A phenylalanine on a short helix stands out in this site on a bacterial nucleotidyltransferase domain-containing protein, with acidic and basic side chains nearby. The binder was a 79-residue helical minibinder. All structures and outcomes here were computed, and experiments might show different effects on binding.

Target sequence: MALEAPIDIDPRDWADVLRILREQMPGLEVWAFGSHARRAAKPYSDLDLALRTRQPLTLAQLASITDAFETSDLSIRVDVVDWAATSEAFRRIIERDRVVVQAAA

Starting binder sequence: RHFFMSDIQKRVINYLQNGDPVAALIYYRDEFDAFLKDAHERLTGEKAGELSDDDKIDILIKYLKFEHLGSQMESFISQ

Predicted complex (target, then binder):
Amino acid sequence: MALEAPIDIDPRDWADVLRILREQMPGLEVWAFGSHARRAAKPYSDLDLALRTRQPLTLAQLASITDAFETSDLSIRVDVVDWAATSEAFRRIIERDRVVVQAAA
Amino acid sequence: RHFFMSDIQKRVINYLQNGDPVAALIYYRDEFDAFLKDAHERLTGEKAGELSDDDKIDILIKYLKFEHLGSQMESFISQ
Repeated sequence: MALEAPIDIDPRDWADVLRILREQMPGLEVWAFGSHARRAAKPYSDLDLALRTRQPLTLAQLASITDAFETSDLSIRVDVVDWAATSEAFRRIIERDRVVVQAAA
Repeated sequence: RHFFMSDIQKRVINYLQNGDPVAALIYYRDEFDAFLKDAHERLTGEKAGELSDDDKIDILIKYLKFEHLGSQMESFISQ
């Protein structure tokens, strides 16, 4: 198990999230937001991730990362938001509580 | 399912869309809560109970994720 997670998440799940992000979105900055980032997650809470893309994801890219999370052994559901394709209103909500979980390279 | 939109609900949605959710929570609480409870029921199929502030933020995020997905799918279809 690597470093302690910067969000409220089971350490085993955290390791899998990091692995998937490194494989699917190498070098891309990724933020957690929502209840895990606020440390207010419930057992059924989704993990919300914002992918800090500069260009909207293609359908193939979105399908690939969605499938990677869905086929994993994670105990929680992971939802990704494509920052380049999101609204200004949603961006303000994301930024409010954001925690960097993958740094840009 | 269709929402019947009051002027106050339109203002709450406008604050959300312009990134001012704190103003919506403060000034239009009853209409904001009603909108969030209805959105919760639409997204989950279950009626909401009493909502803490964290519950309200979580429902708002679920609503915005639903809008985001819809916009993405429209973009992909129109290619």

That phenylalanine is the target's F90. At the start, the binder's fourth helix supplied most of the contacts, laying L64, K65 and H68 against F90 and pairing its aspartates with the target's R38 and K42.

## Design 1: Q17F and L64S

With Q17F in helix 1 and L64S in helix 4, the binder was predicted to bind worse than the starting design. Q17 had only grazed the target's A89, whereas L64 had rested on F90. The model could not place the variant reliably. Serine, small and polar, was probably a poor partner for an aromatic ring, though Q17F may have contributed.

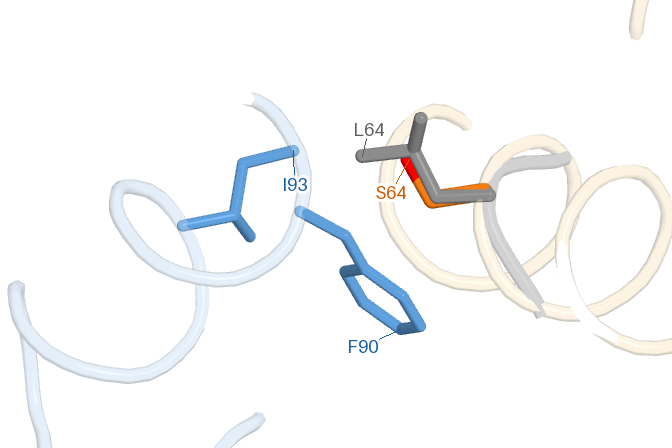
L64S beside the target's F90 and I93, with the old side chain gray, the new one orange and target residues blue. Here and below, any dashes link polar atoms that lie close in one sampled model; the text goes by what most predictions agree on, which may be fewer bonds.

## Design 2: D58T and L64Y

The helix 4 replacements D58T and L64Y made binding far less likely, by the model. Threonine lacked the charge for D58's salt bridge to the target's R38, and tyrosine brought a bulky ring to the spot where leucine had met F90. No dependable complex emerged, and either change could have been responsible.

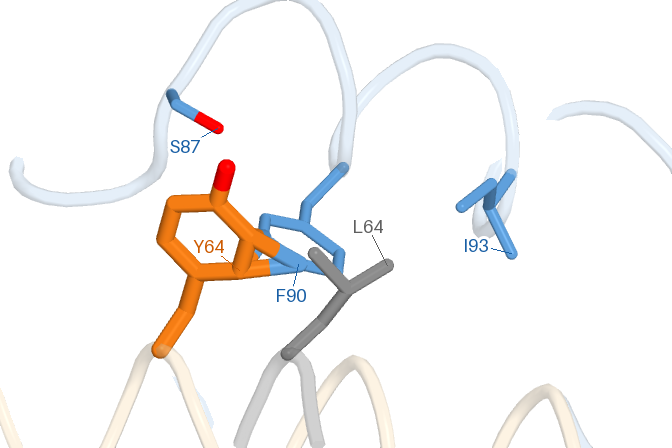
L64Y with the target's S87, F90 and I93.

## Design 3: I61L

For I61L alone, in helix 4, the predicted effect was strongly negative. I61 had nestled against the target's F33 and I93, but the leucine variant's position was uncertain. The two side chains differ in where they branch, which suggests that this patch selected for shape as well as hydrophobicity.

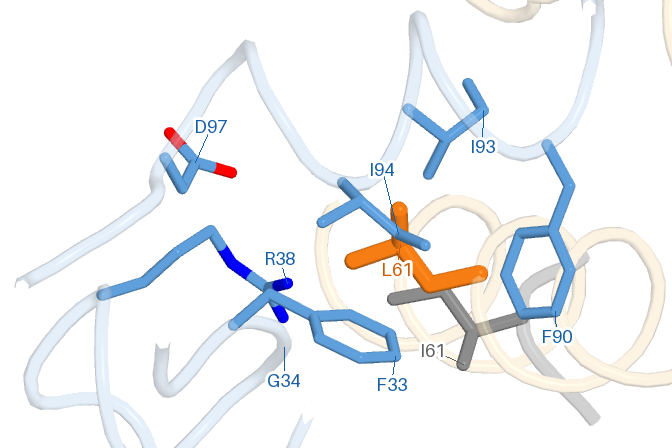
I61L, laid onto the earlier design's pose, near the target's F33, F90 and I93.

## Design 4: D55E and D58N

Combining D55E and D58N in helix 4 gave a design predicted to bind much more weakly. The binder's D55 and D58 had formed salt bridges with the target's K42 and R38, respectively. Glutamate lengthened the first side chain and asparagine neutralized the second, so both pairings may have suffered. The model found no convincing arrangement.

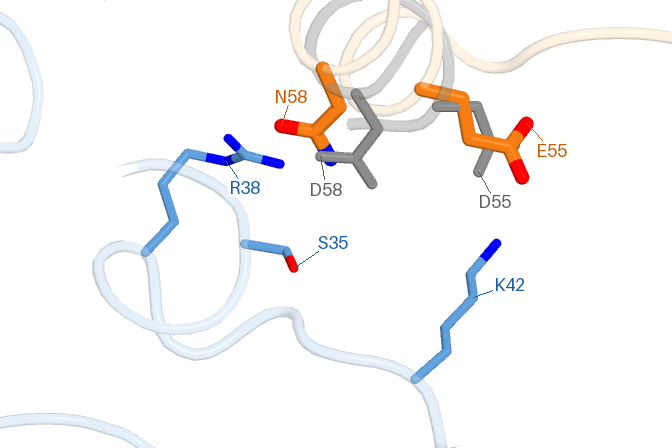
D55E and D58N, laid onto the earlier design's pose, with the target's S35, R38 and K42.

## Design 5: D58L and F76L

D58L with F76L, both in helix 4, was predicted to bind far worse. Leucine offered the target's R38 no opposite charge, and it was smaller than the F76 ring that had covered the target's T58, L59 and L62. Without a trustworthy complex, the two effects could not be separated.

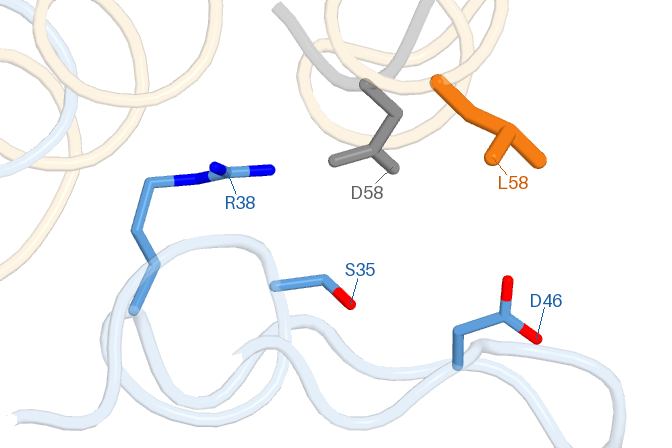
D58L, laid onto the earlier design's pose, near the target's S35, R38 and D46.

## Design 6: R42E

R42E, in the binder's helix 3, was predicted to bind better and became the best design so far. Neither the arginine nor the glutamate touched the target consistently, so contacts did not explain the gain. The charge reversal may have suited the site's basic residues at long range, or the binder's own fold.

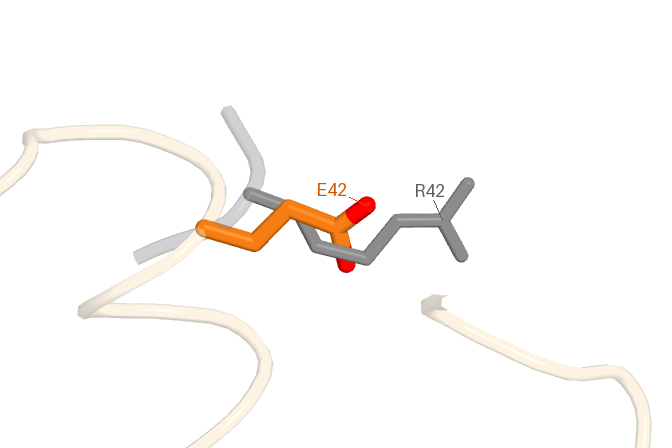
R42E, with no target residue close enough to be drawn.

## Design 7: I57A

When I57A was made in helix 4 of design 6, binding became far less likely, by the model. I57 had leaned on the target's R38, whose side chain offers a nonpolar stem. Alanine would cover less of it, a possible cost in this particular binder, although the model settled on no clear placement.

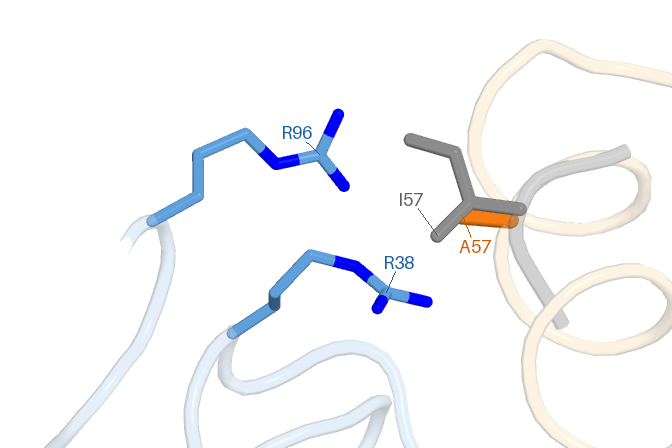
I57A with the target's R38 and R96.

## Design 8: Q17K and F35L

The modelled interface improved greatly with Q17K in helix 1 and F35L in helix 3, making this the best design so far. Neither position held a lasting target contact before or after. Elsewhere, the binder's P21 gained packing against the target's A89 and R92, and its I57 reached R96. The pair may have adjusted how the helices sat, but neither could be credited alone.

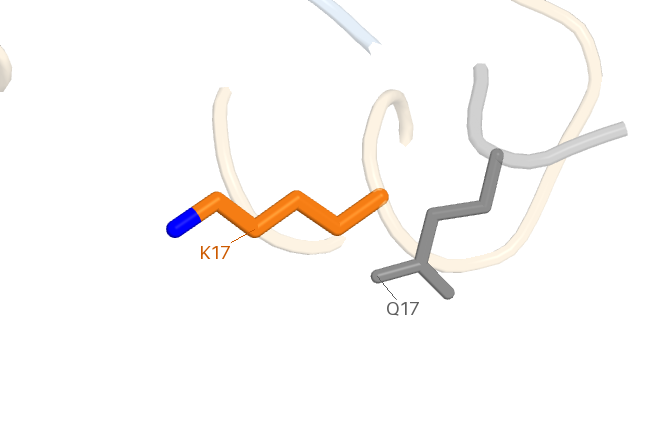
Q17K, with the old binder laid onto the new pose and no target residue near enough to draw.

## Design 9: P21I and H68V

The predicted effect of P21I in helix 2 and H68V in helix 4 was negative. Isoleucine gave up proline's contacts with the target's A89, R92 and I93. Valine still touched A85, T86 and F90, but lost V81 and D82, including a backbone hydrogen bond that its side chain could not make. New hydrogen bonds, from the binder's Q72 to D82 and its L16 backbone to R92, apparently did not compensate.

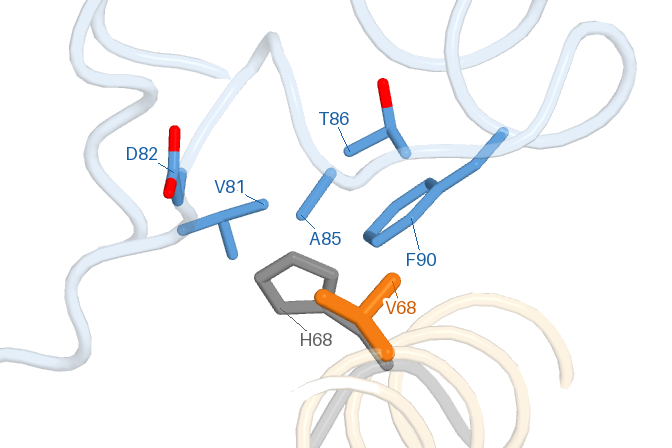
H68V among the target's V81, D82, A85, T86 and F90.

## Design 10: L16M and D58E

Carrying L16M in helix 1 and D58E in helix 4, this design was predicted to bind much worse than design 8. L16 had merely brushed the target's A89, while D58 had paired with R38. No reliable complex was obtained. Since glutamate kept the charge, side-chain length may also have mattered, though methionine could have shared the blame.

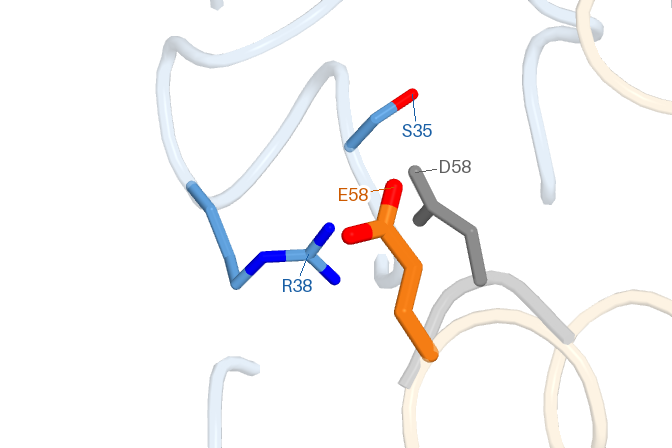
D58E, laid onto the earlier design's pose, with the target's S35 and R38.

## Design 11: P21D and K65H

P21D in helix 2 and K65H in helix 4 left the binder far less likely to bind, by the model. K65 had lain along the target's F90 and formed salt bridges with D46, D48 and D79. Histidine, shorter and mostly neutral, seemed ill suited to that cluster, while aspartate put a charge where proline had packed against A89, R92 and I93. The binder's placement was unresolved.

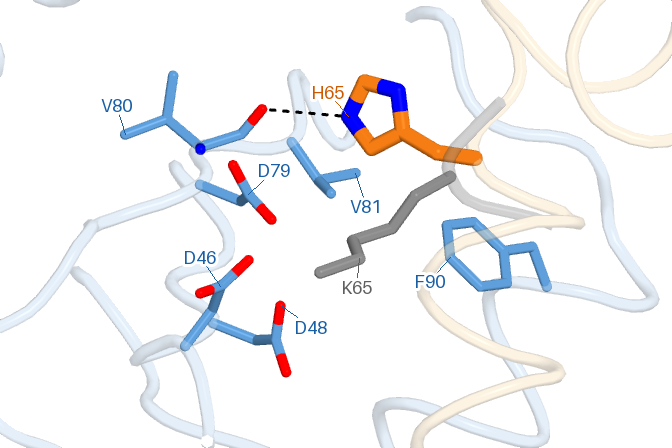
K65H near the target's D46, D48, D79 and F90.

## Design 12: D54N and K65R

The modelled interface deteriorated sharply with D54N and K65R, both in helix 4. Asparagine reduced a salt bridge with the target's R38 to a hydrogen bond. Arginine retained D79 and F90 but lost D46 and D48, suggesting that lysine's compact tip fitted the acidic cluster better than a broad, flat group. Either loss could have driven the result.

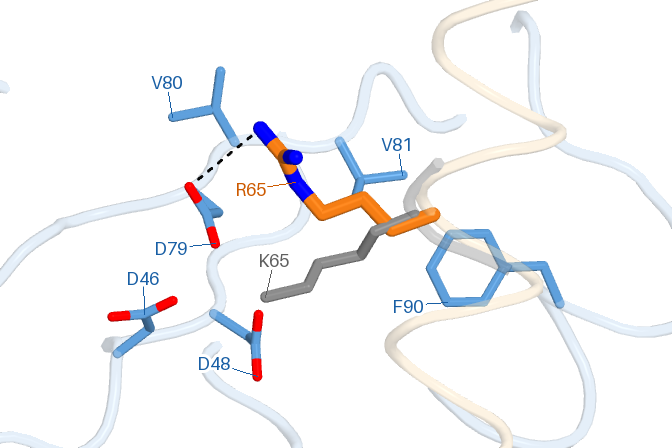
K65R with the target's D46, D48, D79 and F90.

## Design 13: L64W and F76I

Much weaker binding was predicted for L64W with F76I in helix 4. Tryptophan kept the target's F90 but exchanged I93 for V81, and isoleucine held L62 while losing T58 and L59. The binder shifted, gaining some contacts and shedding others, including the packing of its I57 against the target's R38. Extra bulk at one position and less at the other may have unseated the helix.

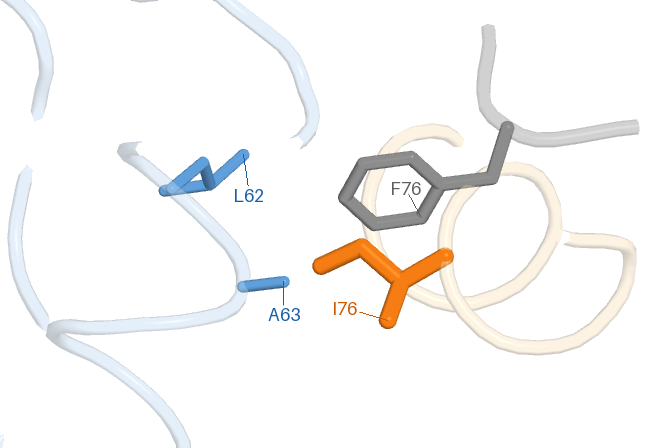
F76I near the target's L62 and A63, with the old binder laid onto the new pose.

## Design 14: D20H

D20H, in the loop before helix 2, was predicted to bind far worse. In design 8, D20 had formed a salt bridge with the target's R92; histidine made no persistent contact. The binder's P21 also lost A89 and I93, and its I57 lost R96. The salt bridge had probably held this edge of the interface in place.

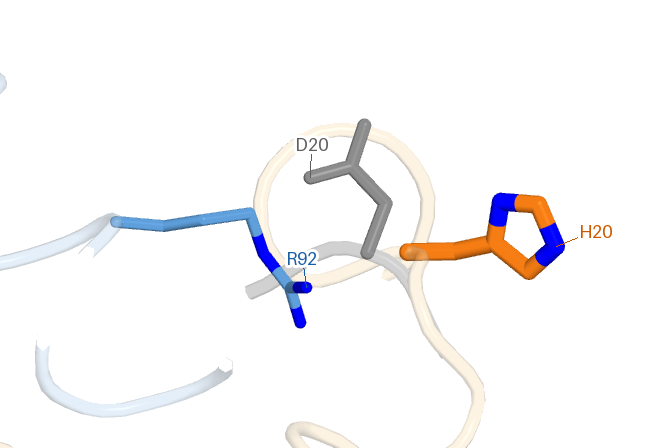
D20H beside the target's R92.

## Design 15: L60P and L64Q

Together, L60P and L64Q in helix 4 had a strongly negative predicted effect. L60 had lightly touched the target's I93, and L64 had packed against F90 and I93. The model could not position the variant with confidence. Proline may have disrupted the helix, and glutamine brought a polar amide to a hydrophobic patch.

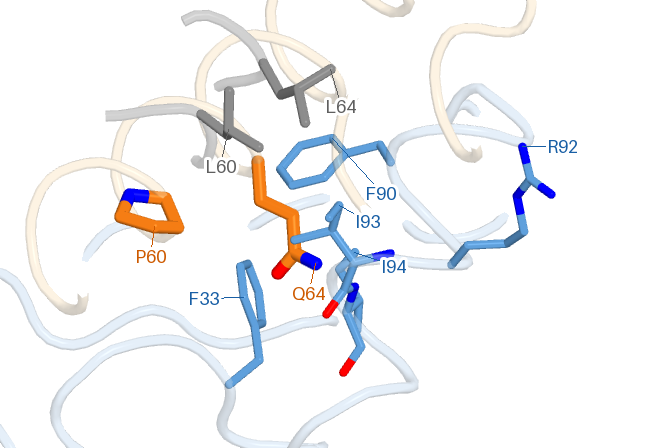
L60P and L64Q, laid onto the earlier design's pose, near the target's F33, F90 and I93.

## Design 16: I57A and Y63I

Added to design 8, the helix 4 replacements I57A and Y63I were predicted to bind much more tightly, giving a new best design so far. I57 had packed against the target's R38, I93 and R96, whereas alanine only skimmed R38 and R96. Position 63 had no regular target contact in either form, but the binder's L25 now reached I93.

I57A alone had been very unfavorable in design 7. Its effect therefore seemed to depend on context, whether from Y63I or the inherited Q17K and F35L.

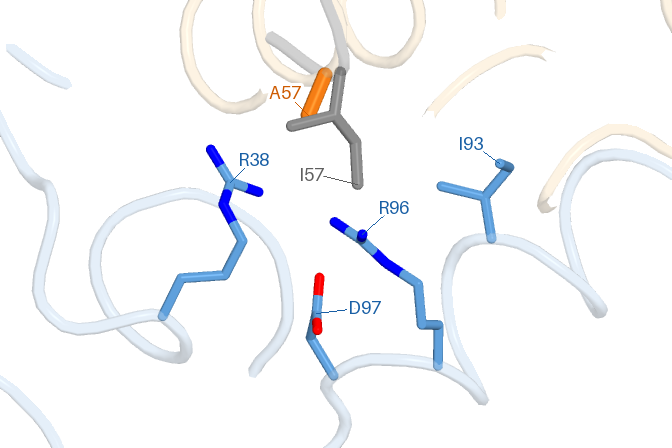
I57A with the target's R38, I93, R96 and D97.

## Design 17: L64F

Against design 16, L64F in helix 4 was predicted to bind far more weakly. Phenylalanine kept leucine's contacts with the target's F90 and I93 and added A89. The binder's D54 gained a backbone hydrogen bond with R38, but its L25 lost I93. The larger ring probably disturbed the neighboring packing, despite touching more of the target itself.

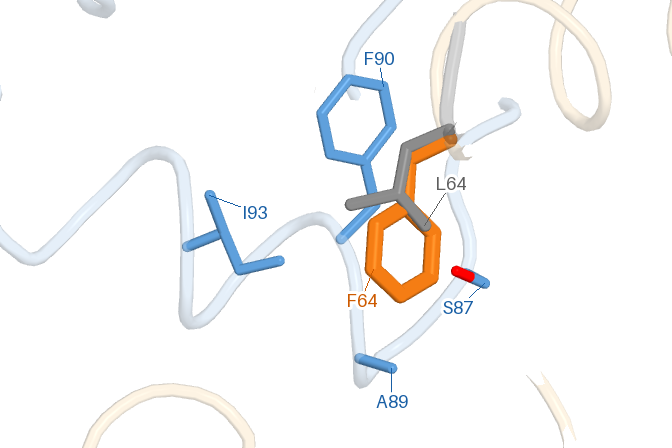
L64F with the target's S87, A89, F90 and I93.

## Design 18: F32L and L60V

F32L in helix 3 and L60V in helix 4 made binding less likely, by the model. Neither position stayed in touch with the target before or after, so contacts offered no explanation. Both side chains became smaller, which may have loosened the binder's own packing.

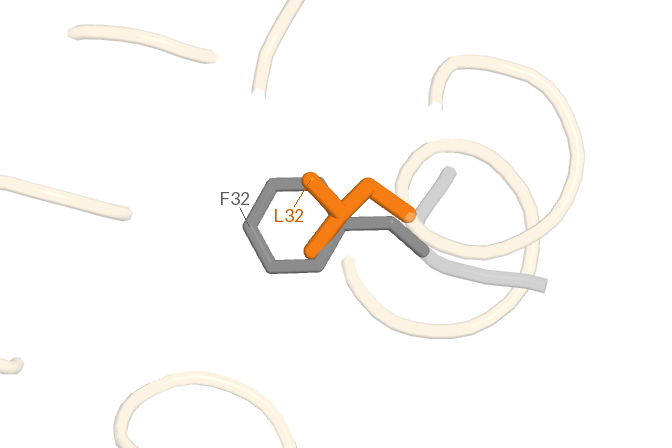
F32L, with no target residue within drawing distance.

## Design 19: N18K and L64F

With N18K in helix 1 and L64F in helix 4, the modelled interface deteriorated greatly. Position 18 had no stable target contact with either side chain. Phenylalanine again added the target's A89 to F90 and I93, while the binder's L25 lost I93 and its K65 stopped packing against D79. As in design 17, the ring seemed a poor fit, and N18K did not rescue it.

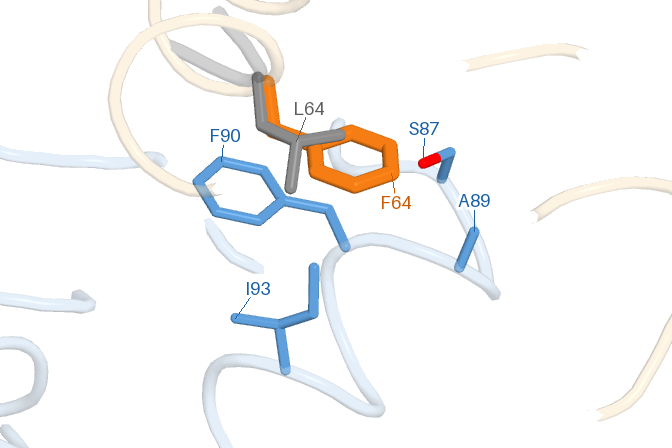
L64F near the target's S87, A89, F90 and I93.

Design 16 was the best overall. It carried Q17K, F35L, R42E, I57A and Y63I, had a confidently modelled interface, and was predicted to bind far better than the starting design.

Final binder sequence: RHFFMSDIQKRVINYLKNGDPVAALIYYRDEFDALLKDAHEELTGEKAGELSDDDKADILIKILKFEHLGSQMESFISQ

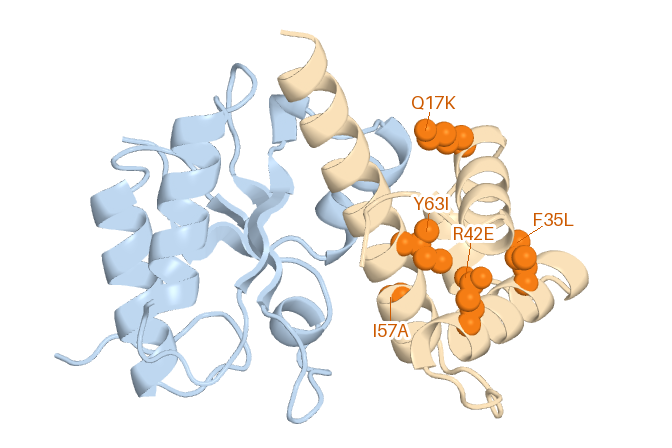
The whole final complex, with the target pale blue, the binder pale orange and side chains that differ from the start as orange spheres.

The predictions favored a closely fitted hydrophobic center: the binder's I61 against the target's F33 and I93, and its L64 against F90 and I93. Single replacements argued against leucine at 61 and phenylalanine at 64. They also supported an acidic side chain at binder position 20, facing the target's R92. Beside it, the binder's P21, V22 and L25 covered the target helix bearing I93 and R96.

Evidence for the other contacts came from paired replacements and was less certain. It favored aspartates at binder positions 54 and 58 for the target's R38, and at 55 for K42. It also favored K65 for the target's D46, D48 and D79, H68 for the backbone of D82, and F76 for the surface formed by T58, L59 and L62.

By these predictions, a binder should avoid neutralizing those charges, placing polar or bulky groups at 64, or putting proline inside helix 4. Even replacements that kept the charge appeared in much poorer designs. The favorable changes lay outside the interface or at its rim, and alanine at 57 was favored only alongside other replacements.